A leucine on a helix of the target, a DUF4326 domain-containing protein from Frankiaceae, offered a hydrophobic side chain to pack around and a backbone to hydrogen-bond with. The binder facing it was a 114-residue nanobody. All the structures here were predicted, and every verdict on binding came from computed assessments of their interfaces, not from measurement.

Target sequence: MGAGETAVVRLPGLYQPYGPLLRHLRAAGLLVRIGRGTPWGNPYRLRPGASVDERAEVIAAYERDLLARPDLLARLPELRGRALGCWCAPLPCHGDVLARLANVAGQAGS

Starting nanobody: QVQLVESGGGLVQAGGSLRLSCAASGSISSIDAMGWYRQAPGKQRELVAAIVGDGFTYYADSVKGRFTLSRDNAKNTVYLQMNSLKPEDTAVYYCNVESYGSYWGQGTQVTVSS

Here is the predicted structure of the unmutated complex.
Amino acid sequence: MGAGETAVVRLPGLYQPYGPLLRHLRAAGLLVRIGRGTPWGNPYRLRPGASVDERAEVIAAYERDLLARPDLLARLPELRGRALGCWCAPLPCHGDVLARLANVAGQAGS
Amino acid sequence: QVQLVESGGGLVQAGGSLRLSCAASGSISSIDAMGWYRQAPGKQRELVAAIVGDGFTYYADSVKGRFTLSRDNAKNTVYLQMNSLKPEDTAVYYCNVESYGSYWGQGTQVTVSS
């Protein structure tokens, strides 16, 4: 059996504990944080209540920047087969870009 | 505020199949993860399978290739298809749902006879 596909999951808010499923995944090395303070963080900020279009523009800018970073592209296999944790899910976010590219990199090589 | 109804357990001979279901109802705004744990007598509870986020799936090594987890988002229901069952799969199976909190079902017994 192959590994599960890379997907985004919402992390608990500040000061809320992880539930048992996320704790298990973290302990098994299957949960990777992708928020600020990690190499995968999104430098483009969105205000609370940002429009669908504003969010889409930020995500597109993130993808453009990531594709211009061969050092990060070479590290995408680190994300393959893992749950990518961020606070933005289930809203569209930069994690969607990372999950898509990590899944492609695992199949086609990059 | 979230209620879980588990079903599908029972007695089956080795090599047989069972399908567990877990339906979540109540004040559900978003489900972050759903999955199944099991606990055999005298053993610690272990995670069997989970669907996390928008589709990440996890299976314990002992069940990979035999168990399949699926989700019906319209019904907030997760299913565990258990094929090629072994006596070692005998346990109480518990559904767990994470949605701004953690919720547990009451458990359903699965017994696999040799």

Residues are numbered sequentially along each chain, with no antibody numbering scheme. That leucine was the target's Leu21, and at the start the nanobody's Ala33, Tyr37, Leu47 and Glu98 surrounded it. In CDR2, Phe56 and Tyr58 covered the target's nearby Leu25 and Leu30, while the binder's Asp32 and Tyr100 met the target's Arg10. Each trial made a few changes to the template, meaning the best design up to that point.

Trial 1 made G35S/F56L/Y100R, and predicted binding was weaker. The variant had no dependable pose, so only the old contacts offered clues. The binder's Phe56 had lain against the target's Leu25, Leu30, Gly81, Arg82 and Ala83, a broad surface for a leucine to cover. In CDR3, an arginine replacing Tyr100 may have been repelled by the target's Arg10, while Gly35 in CDR1 had only grazed Leu21. The starting design remained the template.

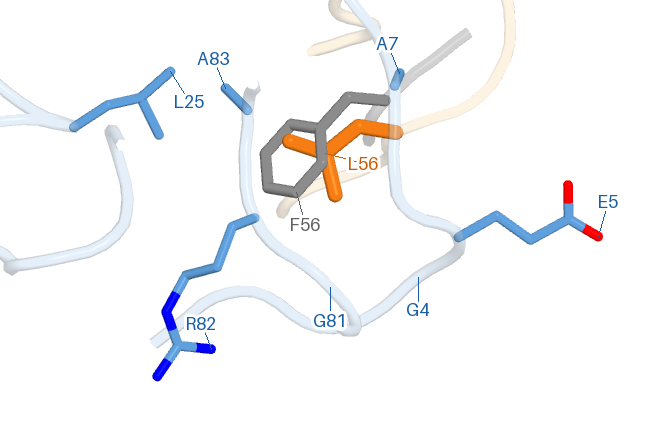
F56L near the target's Leu25, Gly81, Arg82 and Ala83, with the old side chain in gray, the new one in orange and target residues in blue. Each close-up shows one of several predicted models, with close polar atoms joined by dashes; the text counts only contacts that most of the models share.

Trial 2, G55S/F56Y in CDR2, was favored by the calculation and became the template. The binder's Tyr56 kept the packing on Leu25, Arg82 and Ala83, traded Leu30 for Ala7 and Val9, and hydrogen-bonded to the backbone of Gly81. Ser55 only brushed the target's Ala7, as the glycine had, and the binder's Asp54 lost its backbone pairing with Val8. An aromatic ring with a polar tip seemed the likelier source of the gain, though the two changes were not separated.

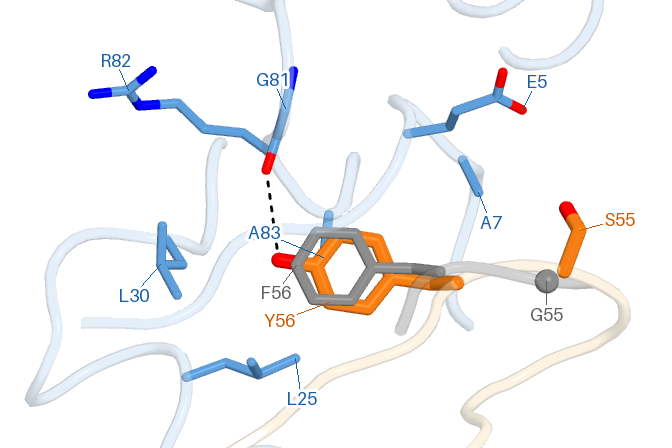
F56Y and G55S, with the target's Ala7, Leu25, Gly81, Arg82 and Ala83.

With A33F/M34V/D54G in trial 3, the design was expected to be a stronger binder, and all three changes were kept. In CDR1, Ala33 had touched the target's Leu21, whereas the larger Phe33 reached Leu22. The binder's Val52 now packed on Leu22 and Leu25 in place of Val9, and Ser55 bonded to the backbone of Val8. Position 34 stayed at the fringe, and position 54 had no lasting contact before or after. Fuller coverage of the leucines may have helped, as may removing an acid that had originally sat near the target's Asp96.

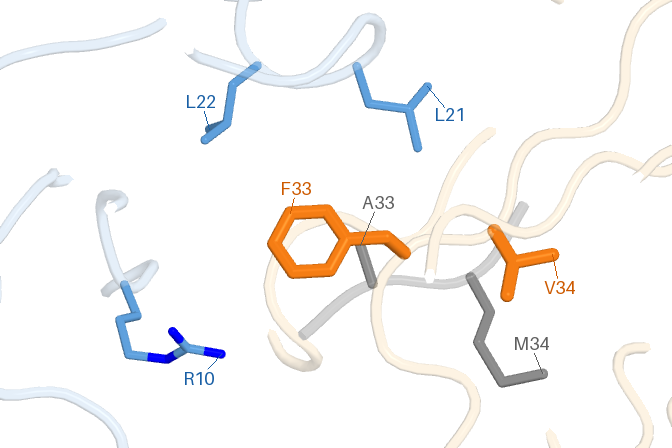
A33F and M34V beside the target's Arg10, Leu21 and Leu22.

Trial 4 tried G35F/E98Y, and predicted binding was far weaker, with no reliable pose. The binder's Glu98, in CDR3, had packed on Pro20 and Leu21 and hydrogen-bonded to the Leu21 backbone. A carboxylate suits the exposed amide groups at the start of a helix, so tyrosine may have given up that fit. A phenylalanine in place of Gly35 could also have crowded Leu21. Both changes were dropped.

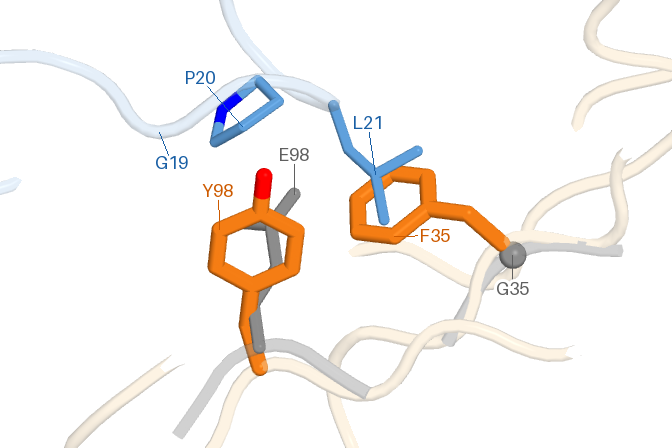
E98Y and G35F laid onto the template's pose, by the target's Gly19, Pro20 and Leu21.

In trial 5, S55R/T57N in CDR2 gave stronger predicted binding. The binder's Arg55 gave up the serine's bond to Val8, but formed a salt bridge with the target's Asp96 and a hydrogen bond to the backbone of Pro90. Arginine's long reach and branched, charged tip suit such a pair of partners. Position 57 went from skimming the target's Gly4 to having no stable contact, so the arginine was the more plausible contributor. This design became the template.

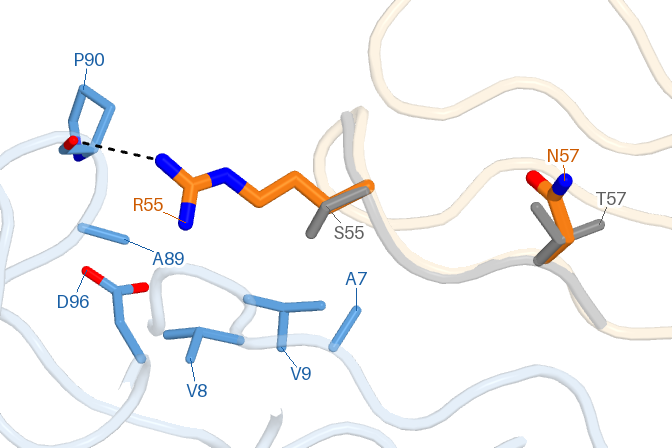
S55R and T57N, with the target's Val8, Ala89, Pro90 and Asp96.

The conservative pair R55K/Y56F, in trial 6, was disfavored by the calculation. The binder's Lys55 kept the positive charge but only grazed Ala7, Val8 and Asp96, losing both the salt bridge and the bond to Pro90. Phe56 packed on the same target residues as the tyrosine, yet had no hydroxyl to offer the Gly81 backbone. Similar charge and shape apparently did not make up for the missing polar links, and the template stood.

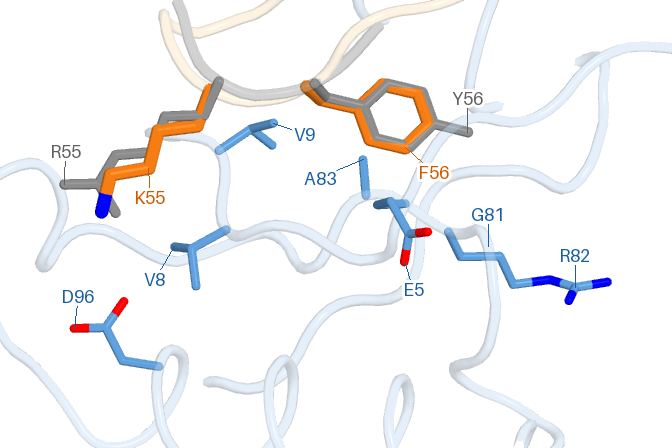
Y56F and R55K among the target's Val8, Gly81, Arg82, Ala83 and Asp96.

Trial 7 made F33G/Y56F, and the result was expected to be a weaker binder. The bond from position 56 to the target's Gly81 went again, and Gly33 had no side chain to cover Leu22. The binder's Val52 also left Leu22 for Val9, and Ala50 came off Leu21. A salt bridge between the binder's Asp32 and the target's Arg10 evidently did not compensate, and neither change was kept.

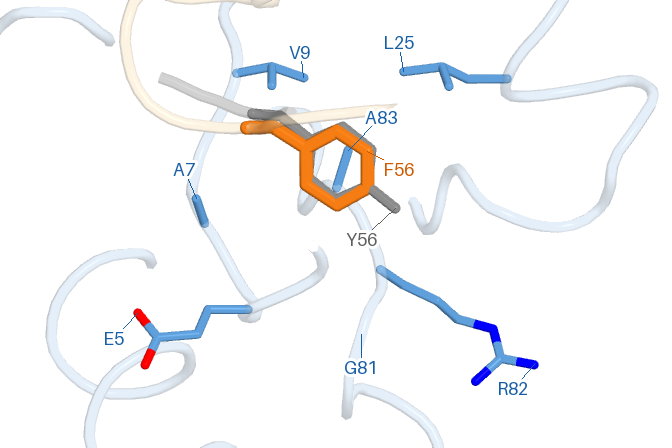
Y56F with the target's Ala7, Leu25, Gly81, Arg82 and Ala83.

For I51F/Y59N/E98K in trial 8, predicted binding was much weaker and no trustworthy pose emerged. Lysine reversed the charge of the binder's Glu98, which had nestled against the target's Gly19, Pro20 and Leu21, and it could not accept a hydrogen bond from a backbone amide. In CDR2, Ile51 had hardly met the target and Tyr59 had no regular contact, so any harm there may have come through the nanobody's own structure. The template was unchanged.

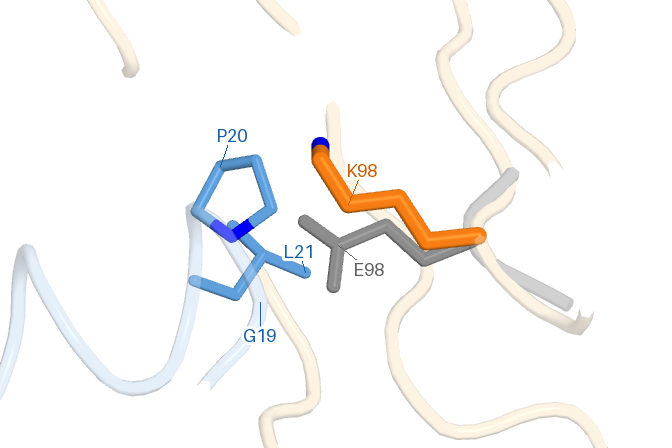
E98K laid onto the template's pose, next to the target's Gly19, Pro20 and Leu21.

The calculation disfavored trial 9, V52I/E98Y. In CDR2, the binder's Ile52 kept Leu21 and Leu25 but exchanged Leu22 for Val9. Tyr98 packed on the target's Pro17, Tyr18 and Leu21 without the glutamate's backbone bond, and the binder's Phe33 shifted from Leu22 to Tyr18. Leaving Leu22 uncovered may have cost more than the new contacts returned. The variant was set aside.

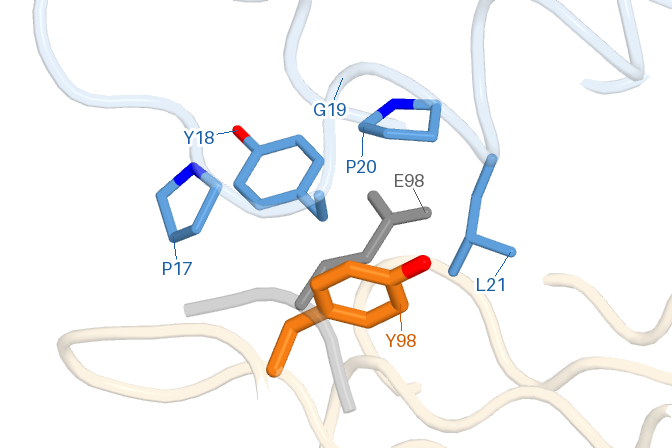
E98Y alongside the target's stretch from Pro17 to Leu21.

Trial 10, I51F/E98M, was expected to be a far weaker binder and was discarded without a credible pose. Methionine is close to glutamate in length but is a poor hydrogen-bond partner for the target's Leu21 backbone. This was also another steep drop involving Phe51. Position 51 usually points into a nanobody's core, where a bulky ring could distort CDR2, though its effect was not isolated here.

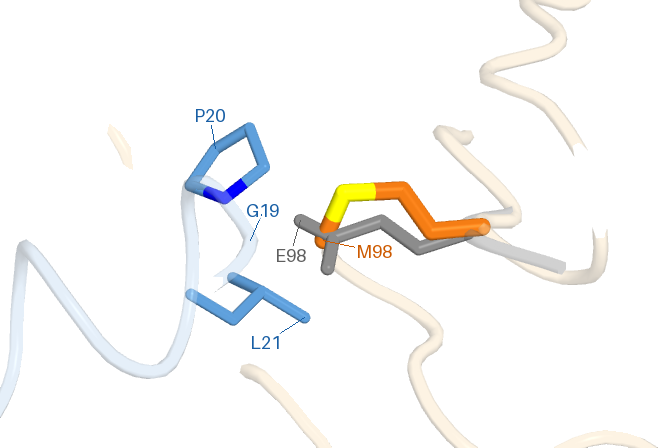
E98M laid onto the template's pose, with the target's Gly19, Pro20 and Leu21.

Trial 11 combined F33G/Y56F/N57T, and predicted binding was weaker. As in trial 7, the binder's positions 33 and 52 let go of Leu22, and Phe56 could not bond to Gly81. This time its Glu98 also lost the bond to the Leu21 backbone. Neither asparagine nor threonine at position 57 held a contact, and restoring the threonine did not rescue the other two changes. The template stayed.

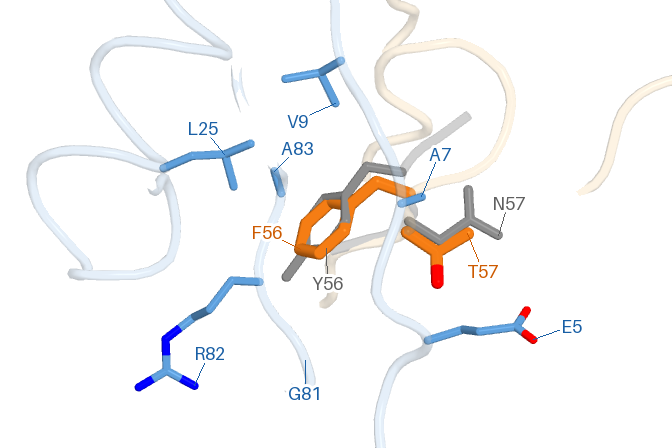
Y56F and N57T, with the target's Ala7, Leu25, Gly81, Arg82 and Ala83.

With N57Y/E98Y in trial 12, predicted binding was about the same, and the template was retained. The binder's Tyr57 made only glancing contact with the target's Gly2, Ala3 and Gly4. Tyr98 packed on Pro20 but lost Gly19, Leu21 and the backbone bond, and the contacts did not explain why this cost so little. Glu98 was evidently replaceable in this setting, which cast more suspicion on G35F in trial 4 and V52I in trial 9.

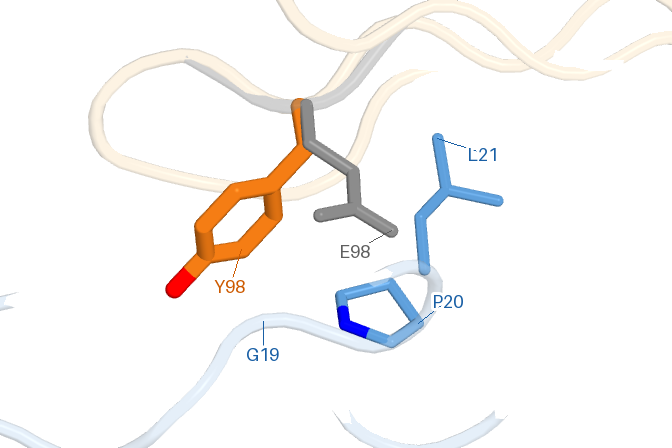
E98Y beside the target's Gly19, Pro20 and Leu21.

Trial 13, Y56V/Y58R, was heavily disfavored by the calculation and was not kept. No convincing pose remained once both CDR2 rings were gone. The binder's Tyr58 had hydrogen-bonded to the target's His24 while packing on His24, Leu25 and Leu30, a largely nonpolar patch that probably suited arginine poorly. Valine was likely too short to span the surface from Ala7 to Ala83 that Tyr56 had covered.

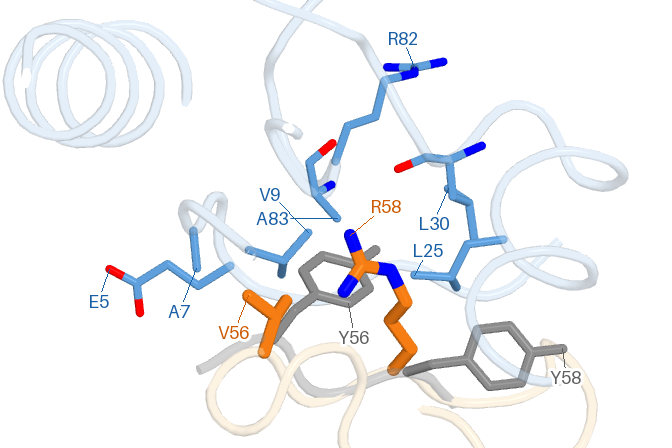
Y56V and Y58R laid onto the template's pose, with the target's Ala7, Leu25, Leu30, Arg82 and Ala83.

G35P/Y58L, in trial 14, gave a design expected to be a weaker binder. Its Leu58 held only the target's Leu25, losing Leu30 and all contact with His24. Pro35 packed on Leu21, which the glycine had merely brushed, and the binder's Phe33 joined it, but Leu47 in the framework came off Leu21 and Val52 left Leu22. The new packing seemed to displace existing contacts more than add to them, and the template carried on.

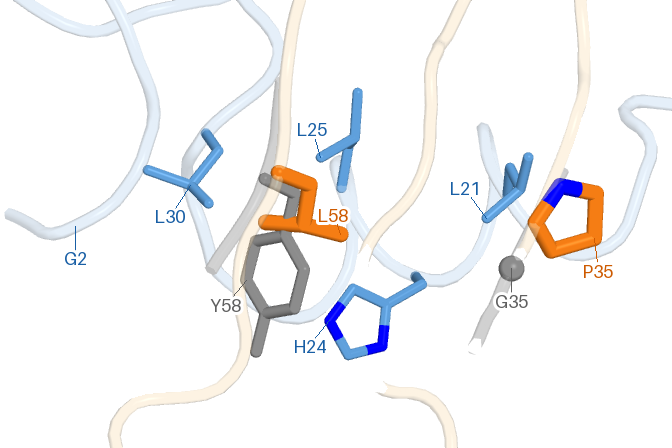
Y58L and G35P near the target's Leu21, His24, Leu25 and Leu30.

Predicted binding fell sharply in trial 15, V52L/Y58G, which had no well-defined pose and was dropped. Glycine removed the ring with which the binder had covered His24, Leu25 and Leu30. Its Val52 had fitted among the target's Leu21, Leu22 and Leu25, and a longer leucine may have been too much for that space, as isoleucine may have been earlier.

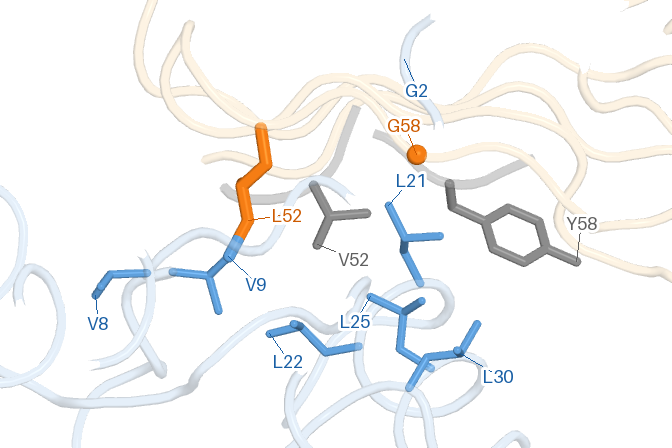
V52L and Y58G, with the target's Leu21, Leu22, Leu25 and Leu30.

Trial 16 made F33Y/I51M/Y58W, and the calculation strongly disfavored it despite several new hydrogen bonds. The binder's Tyr33 kept Leu22 and bonded to the backbone of Arg10. Trp58 held Leu30 but left His24 and Leu25, bonding instead to the backbone of the target's Gly2. Met51 had no consistent contact, while the binder's Ala50 and Val52 lost Leu21 and Val52 also lost Leu22. A bond to a probably flexible chain end looked a poor exchange for packing on the helix, and the template held.

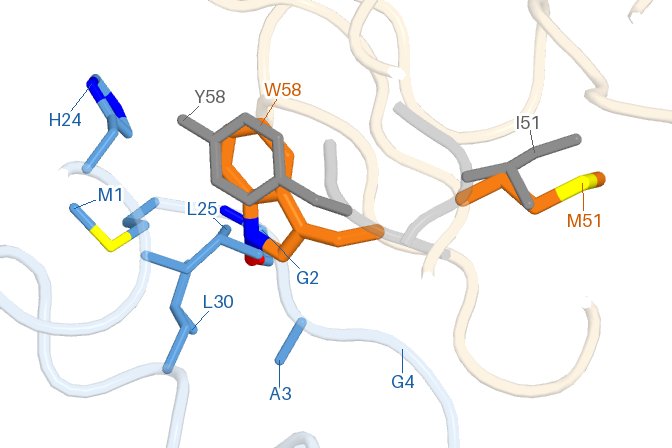
Y58W and I51M, with the target's Gly2, His24, Leu25 and Leu30.

In trial 17, Y56T/Y58F was expected to be a much weaker binder, and no pose could be trusted. The binder's Thr56 offered a hydroxyl, but presumably without the reach to meet Gly81 or the ring to cover Leu25. Phe58 kept a ring but lacked the hydroxyl for the target's His24. The two losses could not be separated, and neither change was adopted.

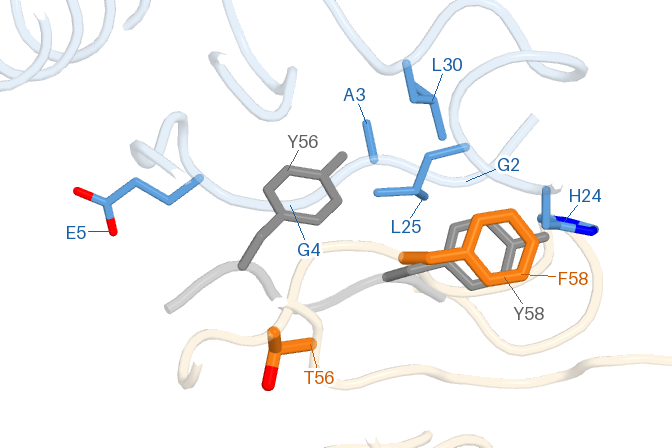
Y56T and Y58F laid onto the template's pose, by the target's His24, Leu25 and Leu30.

The best design overall was the one from trial 5, carrying A33F/M34V/D54G/G55R/F56Y/T57N relative to the start. Its predicted binding was far stronger than the starting nanobody's, although the modelled interface was only moderately certain.

Final nanobody: QVQLVESGGGLVQAGGSLRLSCAASGSISSIDFVGWYRQAPGKQRELVAAIVGGRYNYYADSVKGRFTLSRDNAKNTVYLQMNSLKPEDTAVYYCNVESYGSYWGQGTQVTVSS

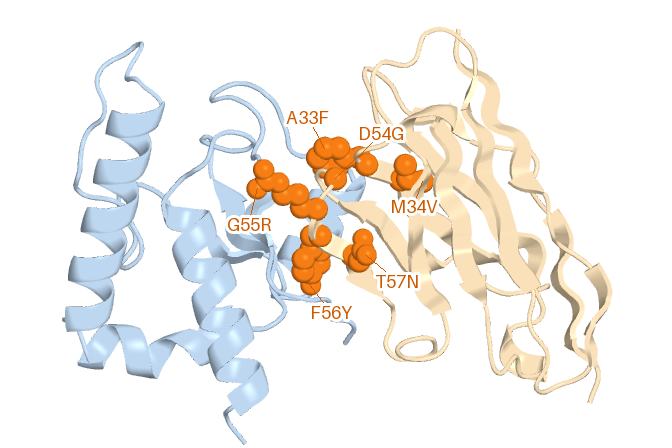
The whole final complex, with the target in pale blue, the binder in pale orange and the side chains that differ from the start as orange spheres.

For this target, the predictions favored hydrophobic cover over the leucines, with polar links around the edge. On the binder, that meant Phe33 against Leu22, a compact Val52 among Leu21, Leu22 and Leu25, and Leu47 and Ala50 against Leu21. They favored tyrosine at both 56 and 58, where the rings shared Leu25 and the hydroxyls could reach the target's Gly81 backbone and His24. Arginine at 55 added links to Asp96 and Pro90 that lysine did not reproduce. Glu98 suited the Leu21 backbone, though one tyrosine variant did about as well, and position 57 contributed little contact.

The predictions argued against replacing either tyrosine, stripping the ring from position 33, enlarging Val52, or disturbing Gly35 and Ile51. Those changes always came with others, so each warning was an inference from recurring patterns. Across the series, the calculation tended to disfavor designs that gained contacts elsewhere while loosening their hold on the target's leucines.